A binder for this site has to satisfy charged, polar and nonpolar groups in close quarters. Arginines and tyrosines lie near exposed methionine, valine and alanine side chains, and covering the latter risks stripping water from the former without offering a partner in return. The target is a BlaI/MecI/CopY family transcriptional regulator from an Actinomycetota bacterium, and the binder is a helical miniprotein of 88 residues. Every structure and every conclusion about binding here comes from computational prediction, not measurement.

Target sequence: MDKSWVSWRTSARGASFTAIGPLEASILAAIWERDPEAVRVRDIYEHLREKRTIAYTTVMAVMGNLAKKGLLTCDKTGVTYLYRAAIPADQVAGEALASLVTILYRGRTGAAAAHLLGLEGELTEEQLEQLRDYASGLLKS

Starting binder: SEEKKKEVLEKMEEIFVRARDLVFEEFNNGNVSEEIKKEMMKLAKEFKEILGKNLDLIKDEEDEDFKEMYYAFAYDMPEIYKEEKKNQ

A model of the two together, with the target as the first chain:
């Protein structure tokens, strides 16, 4: 099966993230829905097998690799392992989007936002800049 | 019977731990040797035999570790390692 459905790199940050395949992304999404609760492989397997054919041991191995990559923490004190998200979903999403904006939009954040909103080609450069400035003002701190 | 139940669960745990270690060895090395496949099938068979012989003793066990072990062996160990019979 094609392993590059969801794939990205963070070259600006020293490449701490590697390509994430579709199965890895599905597992992370399921774990983030339960964050901060710890999960067992069984919990993720039950979730995934409702919609796809998958082996329990495949889920176990992939969760182990995600922990090795630092995307999950693993409590190994028991017979069966407990996993938690090591990195919040919004942080991973933010880094992935920043990487895409840098690579595909050459840093033009407004154009990327317009695309996500279905407004590509409908806004002038000045309107895109105004959108960016307005959004930045909402985030104040 | 509590002593018997404990002994049964401990044996099942030993089998699970060995199988888990083989899963990580398989994926960490990128290849599955015929020896690893044979050992996984043997462990699955042993687990199922112990479960079958002791079903009345352990069938309502609510422990999360037991439930996890049951899922590992009831649903997919033999399926993964059926290459000797079907090639997929």
């Amino acid at each position: 099966m094609d392993k590059s459905w969801v794939s990205w790199r963070t070259s600006a940050r020293g490449a701490s993230f590697t390509a994430i395949g579709p199965l890895e992304a599905s597992i992370l999404a399921a774990i983030w829905e339960r964050d901060p609760e710890a999960v067992r492989v069984r919990d993720i397997y039950e979730h995934l097998r409702e919609k796809r054919t998958i082996a329990y041991t495949t889920v176990m191995a992939v969760m182990g690799n995600l922990a090795k990559k630092g995307l999950l923490t693993c409590d190994k004190t028991g017979v069966t392992y407990l996993y938690r998200a090591a990195i919040p979903a919004d942080q991973v999403a933010g880094e992935a989007l920043a990487s895409l904006v840098t690579i595909l939009y050459r840093g033009r954040t407004g154009a990327a936002a317009a695309h996500l909103l279905g407004l590509e080609g409908e806004l002038t450069e000045e309107q895109l800049e105004q959108l960016r400035d307005y959004a930045s003002g909402l985030l104040k701190s | 019977s509590e002593e018997k139940k404990k002994e049964v669960l401990e044996k099942m745990e030993e089998i699970f731990v060995r199988a888990r270690d083989l899963v990580f060895e398989e994926f960490n090395n990128g290849n599955v040797s015929e020896e690893i496949k044979k050992e996984m099938m043997k462990l699955a068979k042993e687990f199922k035999e112990i479960l079958g012989k002791n079903l009345d003793l352990i069938k309502d066990e609510e422990d999360e570790d037991f439930k996890e072990m049951y899922y590992a062996f009831a649903y997919d160990m033999p399926e993964i390692y059926k290459e000797e019979k079907k090639n997929q």

At the start, binder helix 1 lies across target T57, M60, A61, V79, T80 and Y81. Helix 3 and the following loop face target R40, R42, Y45, E46 and Y56. Each variant is made from, and compared with, the working design, meaning the best one so far. All substitutions are in the binder.

## Variant 1: E68D/D76Q

Predicted binding after E68D/D76Q is weaker. Binder E68 hydrogen-bonds to target Y56 and the R42 backbone; the shorter aspartate forms salt bridges with R40 and R42 but loses those bonds. In the binder's loop, Q76 bonds to target Y45 in place of the Y56 and T57 backbone. Charge pairing may be a poor replacement for these backbone bonds. The starting binder remains the working design.

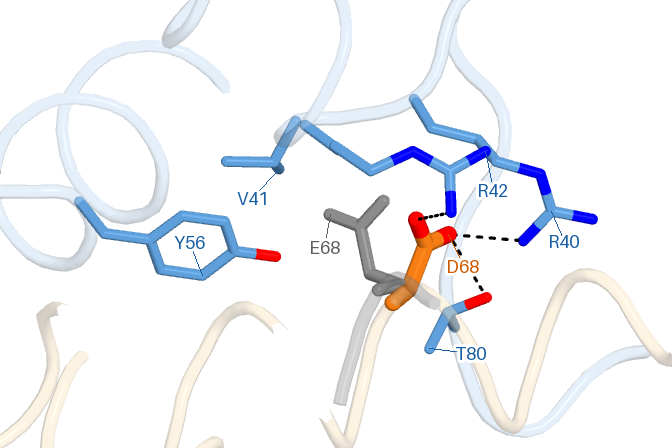
E68D near target R40, R42, Y56 and T80, with the old side chain in gray, the new in orange and target residues in blue. Here and below, any dashes link polar atoms that lie close in one sampled model; the text goes by what most predictions agree on, which may be fewer bonds.

## Variant 2: F16Y/E68I

F16Y/E68I likely binds far more loosely, and is dropped. The complex is too uncertain to assign new contacts. Y16 adds a hydroxyl to a helix 1 ring that rests against target M60, V79 and T80, while I68 removes the carboxylate serving R42 and Y56. Either could be responsible.

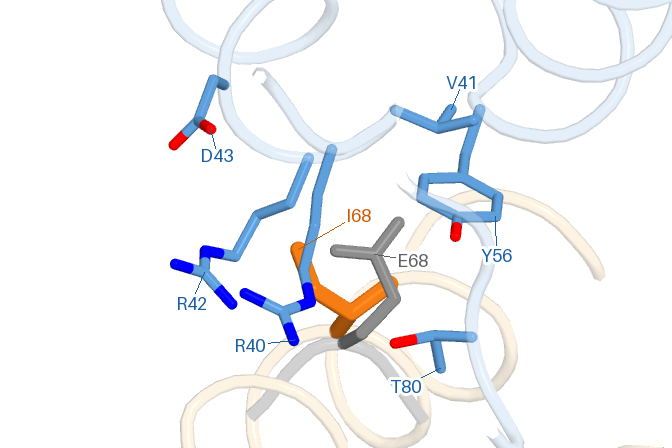
E68I, laid onto the earlier design's pose, near target R40, R42, Y56 and T80.

## Variant 3: A72F/Y75E

Should the binder carry A72F/Y75E, its affinity is expected to fall. In helix 3, F72 touches target Y56 just as alanine does, and E75 finds no lasting partner where tyrosine grazed Y45 and R49. Binder F16 and V23 lose contact with target M60 and A61, respectively, suggesting that helix 1 is displaced. The working design is unchanged.

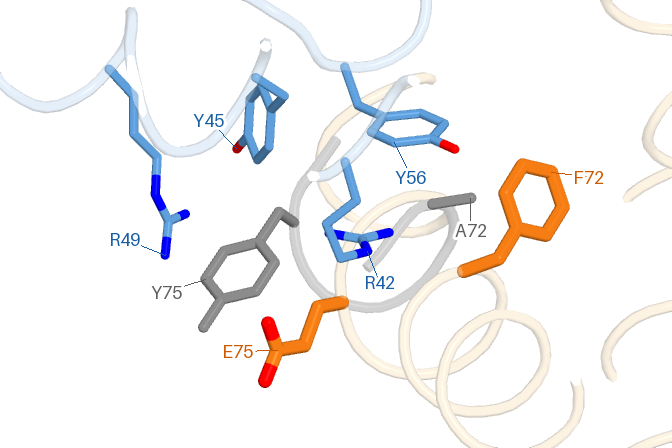
A72F/Y75E beside target R42, Y45, R49 and Y56.

## Variant 4: E13D/F27Y

With E13D/F27Y, predicted affinity is greatly diminished, and neither substitution is kept. No reliable binding mode emerges. Both sites are in helix 1: D13 shortens a side chain that reaches target V79, and Y27 adds a polar group to the ring meeting A61. The earlier contacts do not explain so large a loss.

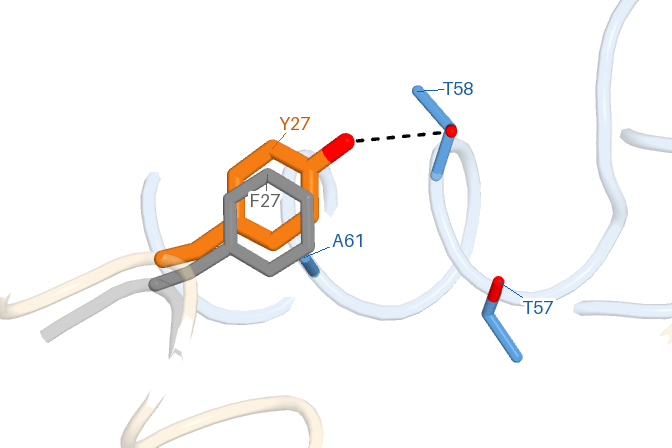
F27Y beside target T57, T58 and A61.

## Variant 5: V23L/E68L

Computed binding after V23L/E68L is much weaker, with no dependable placement of the binder. V23 fits against target T57, M60 and A61, where leucine may be too large. L68, like I68, cannot make the glutamate's polar contacts with target R42 and Y56. The pair is discarded.

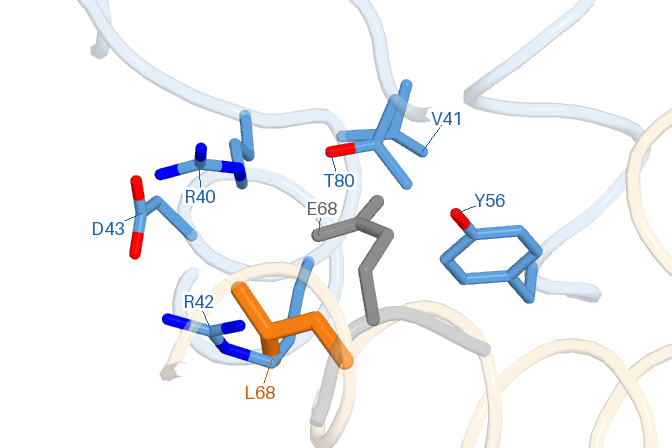
E68L, laid onto the earlier design's pose, near target R40, R42, Y56 and T80.

## Variant 6: F24L/Y71A

F24L/Y71A is predicted to bind more tightly, and becomes the working design. L24 keeps the contacts with target M60 and Y81, gives up A61, and gains a hydrogen bond from its backbone to target K68. A71 still touches target R42 but loses Y45 and the hydrogen bond to E46. Smaller side chains may let the helices settle more comfortably, though neither substitution is tested alone.

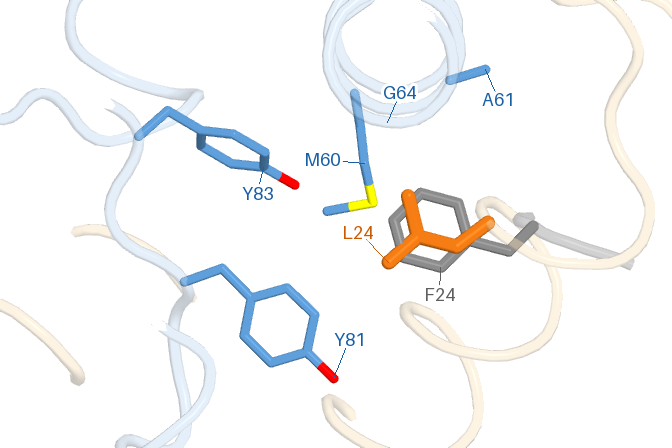
F24L among target M60, A61, G64, Y81 and Y83.

## Variant 7: D65L/A71T

If the binder takes on D65L/A71T, its affinity is expected to fall sharply. Its position on the target becomes uncertain. Leucine cannot reproduce the salt bridge from D65 to target R40 or its hydrogen bond to T80. Threonine, branched close to the backbone, is also less suited to a helix than alanine and may crowd target R42. Neither is retained.

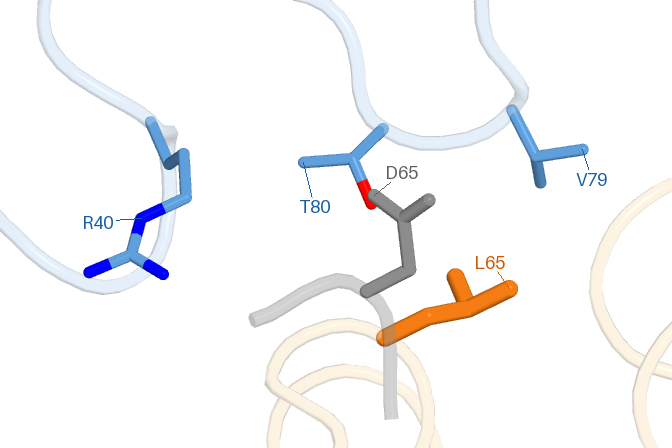
D65L beside target R40, V79 and T80.

## Variant 8: A71Y/A72W

A71Y/A72W leaves modelled affinity far below that of the working design, which stands. No trustworthy complex is obtained. Large rings replace adjacent alanines facing target R42 and Y56. Because the starting binder accommodates Y71, crowding by tryptophan, alone or together with tyrosine, is a plausible cause.

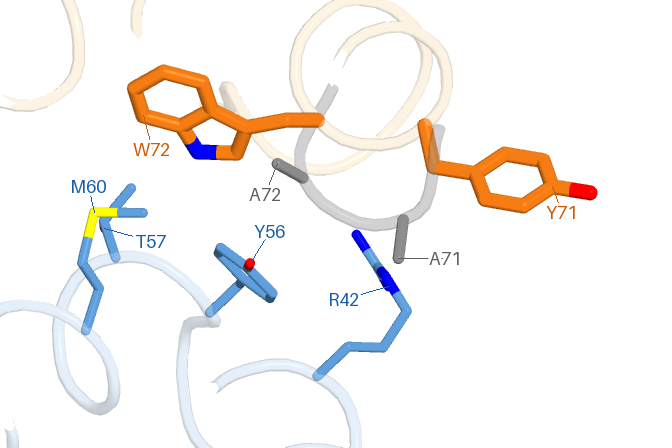
A71Y/A72W beside target R42, Y56, T57 and M60.

## Variant 9: E64F/D76I

Predicted binding after E64F/D76I is much weaker, and the new contacts cannot be resolved. F64 removes the carboxylate paired with target R42. I76 cannot form the side-chain hydrogen bond that D76 makes to target Y45 in the working design. Both changes put nonpolar groups against polar partners, and both are set aside.

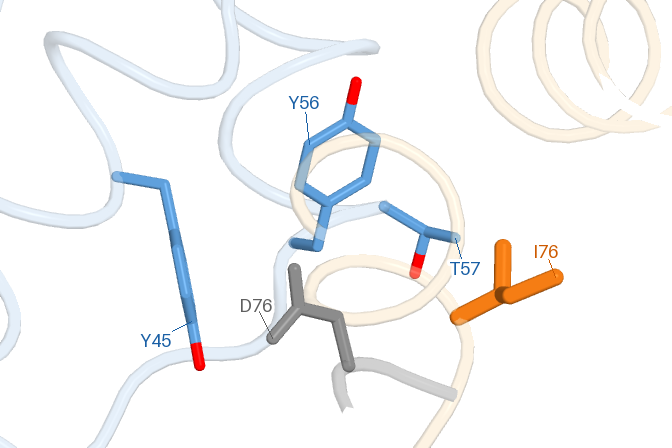
D76I, laid onto the earlier design's pose, near target Y45, Y56 and T57.

## Variant 10: E13D/F27V

E13D/F27V is likely a far looser binder, with no well-defined docking, and is not kept. F27 now only brushes target T57 and A61, so its contacts say little about why. E13D appears in both this variant and variant 4, which casts suspicion on the shorter reach toward target V79 or aspartate's lower helix preference. Position 27, however, changes both times.

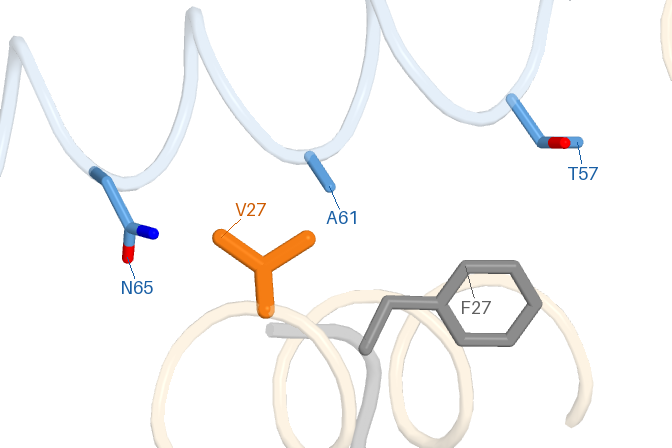
F27V beside target T57, A61 and N65.

## Variant 11: L24T/D76M

With L24T/D76M in place, affinity is expected to drop steeply. The small, polar T24 leaves target M60 and Y81 and only grazes K68. M76 touches target T57 but loses Y56 and the bond to Y45. Binder Y75 gains hydrogen bonds to target E46 and R49, apparently too little to compensate. The working design stays as it is.

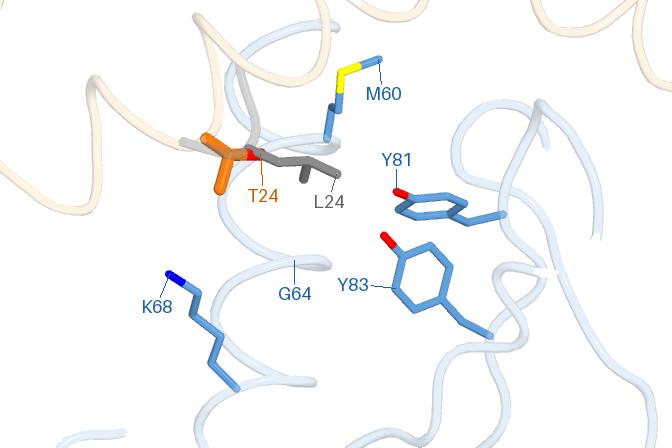
L24T among target M60, G64, K68, Y81 and Y83.

## Variant 12: M40L/A72V

Predicted affinity improves with M40L/A72V, and this pair joins F24L/Y71A in the working design. V72 keeps target Y56 and also reaches M60, suggesting that it fills space alanine leaves open. In helix 2, M40 only skims target T57 and L40 has no persistent target contact, so any contribution is probably indirect.

Binder Y75 now lies against target Y45 and Y56 and hydrogen-bonds to E46. Binder E68 loses its salt bridge to target R42, and L24 its backbone bond to target K68, so neither interaction appears essential.

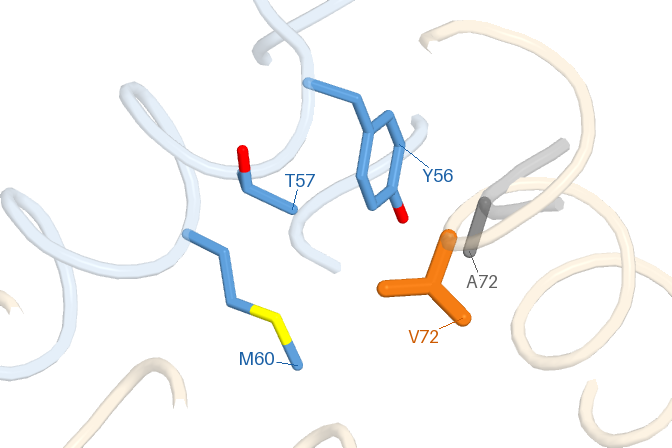
A72V beside target Y56, T57 and M60.

## Variant 13: D65P/V72A

Computed binding after D65P/V72A is much weaker, and the binder has no convincing placement. Proline removes the polar links to target R40 and T80 and may distort helix 3, while A72 withdraws the bulk that reaches M60. Earlier designs tolerate A72, which makes proline the stronger suspect. D65 and V72 stay.

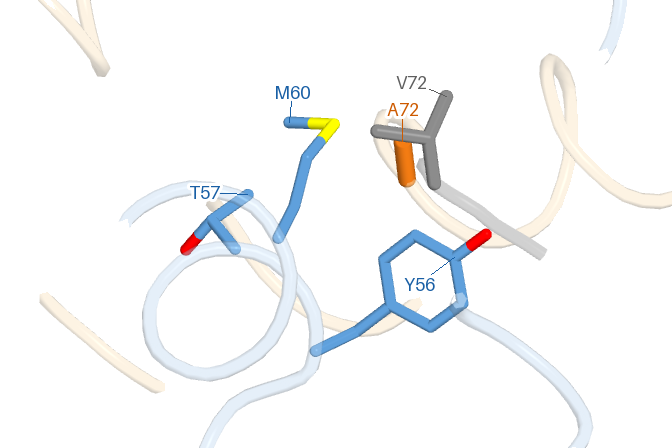
V72A beside target Y56, T57 and M60.

## Variant 14: K67L/A71N

K67L/A71N is predicted to bind far more loosely, and is discarded. L67 still touches target R42, and N71 still touches R42 and Y56. The losses lie nearby: binder E68 no longer bonds to the target V41 backbone, V72 leaves M60, and Y75 loses its bond to E46. The larger residue at 71 may shift helix 3, although K67L could also contribute.

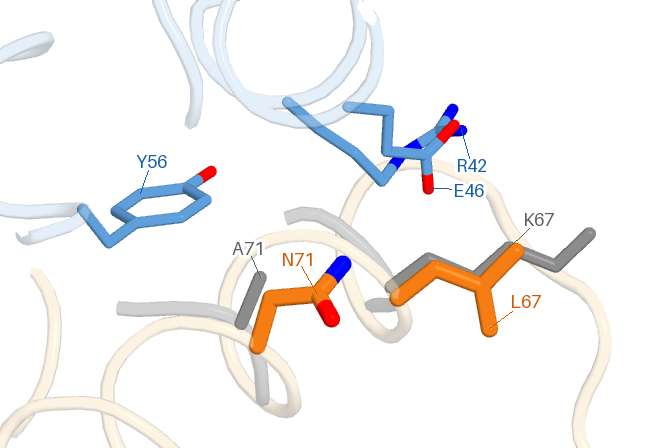
K67L/A71N beside target R42, E46 and Y56.

## Variant 15: D65H/Y75F

Should the binder carry D65H/Y75F, a large fall in affinity is predicted. The arrangement of the complex is unclear. Histidine lacks the negative charge that pairs with target R40, and phenylalanine lacks the hydroxyl that bonds to E46. The effects cannot be separated, and neither substitution is adopted.

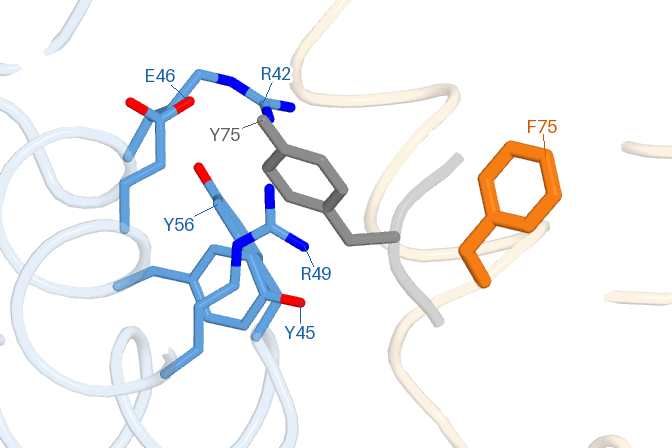
Y75F among target R42, Y45, E46, R49 and Y56.

## Variant 16: E13W/V23Q

E13W/V23Q greatly reduces predicted affinity and is not carried forward. No credible binding geometry is found. W13 places a bulky ring near target V79, and Q23 puts a longer, polar side chain where valine meets T57, M60 and A61. As with V23L, the space may be too small.

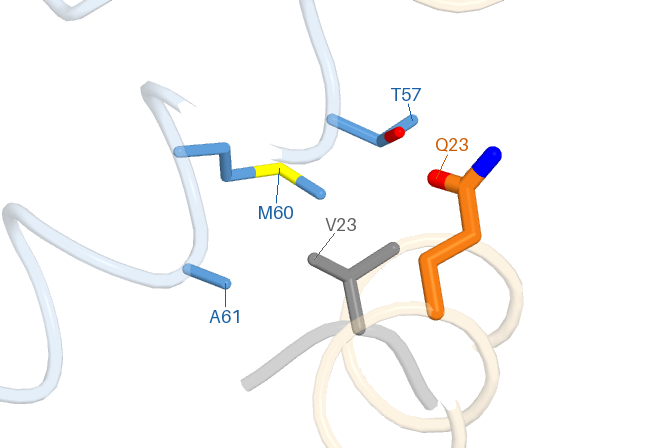
V23Q beside target T57, M60 and A61.

## The resulting design

The best design is variant 12, carrying F24L/M40L/Y71A/A72V. It is predicted to bind far more strongly than the starting binder, and its interface is modelled with confidence.

Final binder: SEEKKKEVLEKMEEIFVRARDLVLEEFNNGNVSEEIKKELMKLAKEFKEILGKNLDLIKDEEDEDFKEMYAVFAYDMPEIYKEEKKNQ

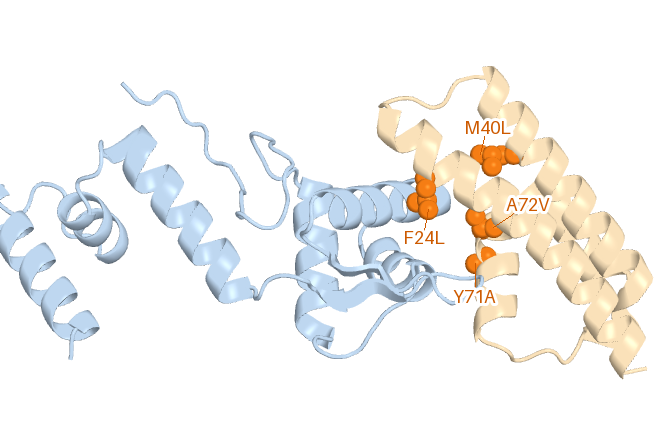
The whole final complex, with the target in pale blue, the binder in pale orange and side chains that differ from the start as orange spheres.

## What the predictions favor

Because substitutions come in pairs, preferences at single positions are inferences. Around target M60, the predictions favor nonpolar side chains of well-matched size: binder F16, V23, L24 and V72, flanked by F27 near target A61 and E13 near V79. Binder R20, never varied, hydrogen-bonds to target Y81 and the V79 backbone.

The polar part of the site favors carboxylates. Binder E64 and D65 pair with target R42 and R40, respectively. Binder E68 bonds to target Y56 and the V41 and R42 backbone, and D76 to the Y56 and T57 backbone. Between these acids, the favored arrangement is lysine at 67, a small alanine at 71, and a tyrosine at 75 that reaches target E46.

The predictions argue against replacing these acids with neutral side chains, shortening E13 or E68, enlarging V23 or A71, making position 24 small and polar, and placing an aromatic ring at 72.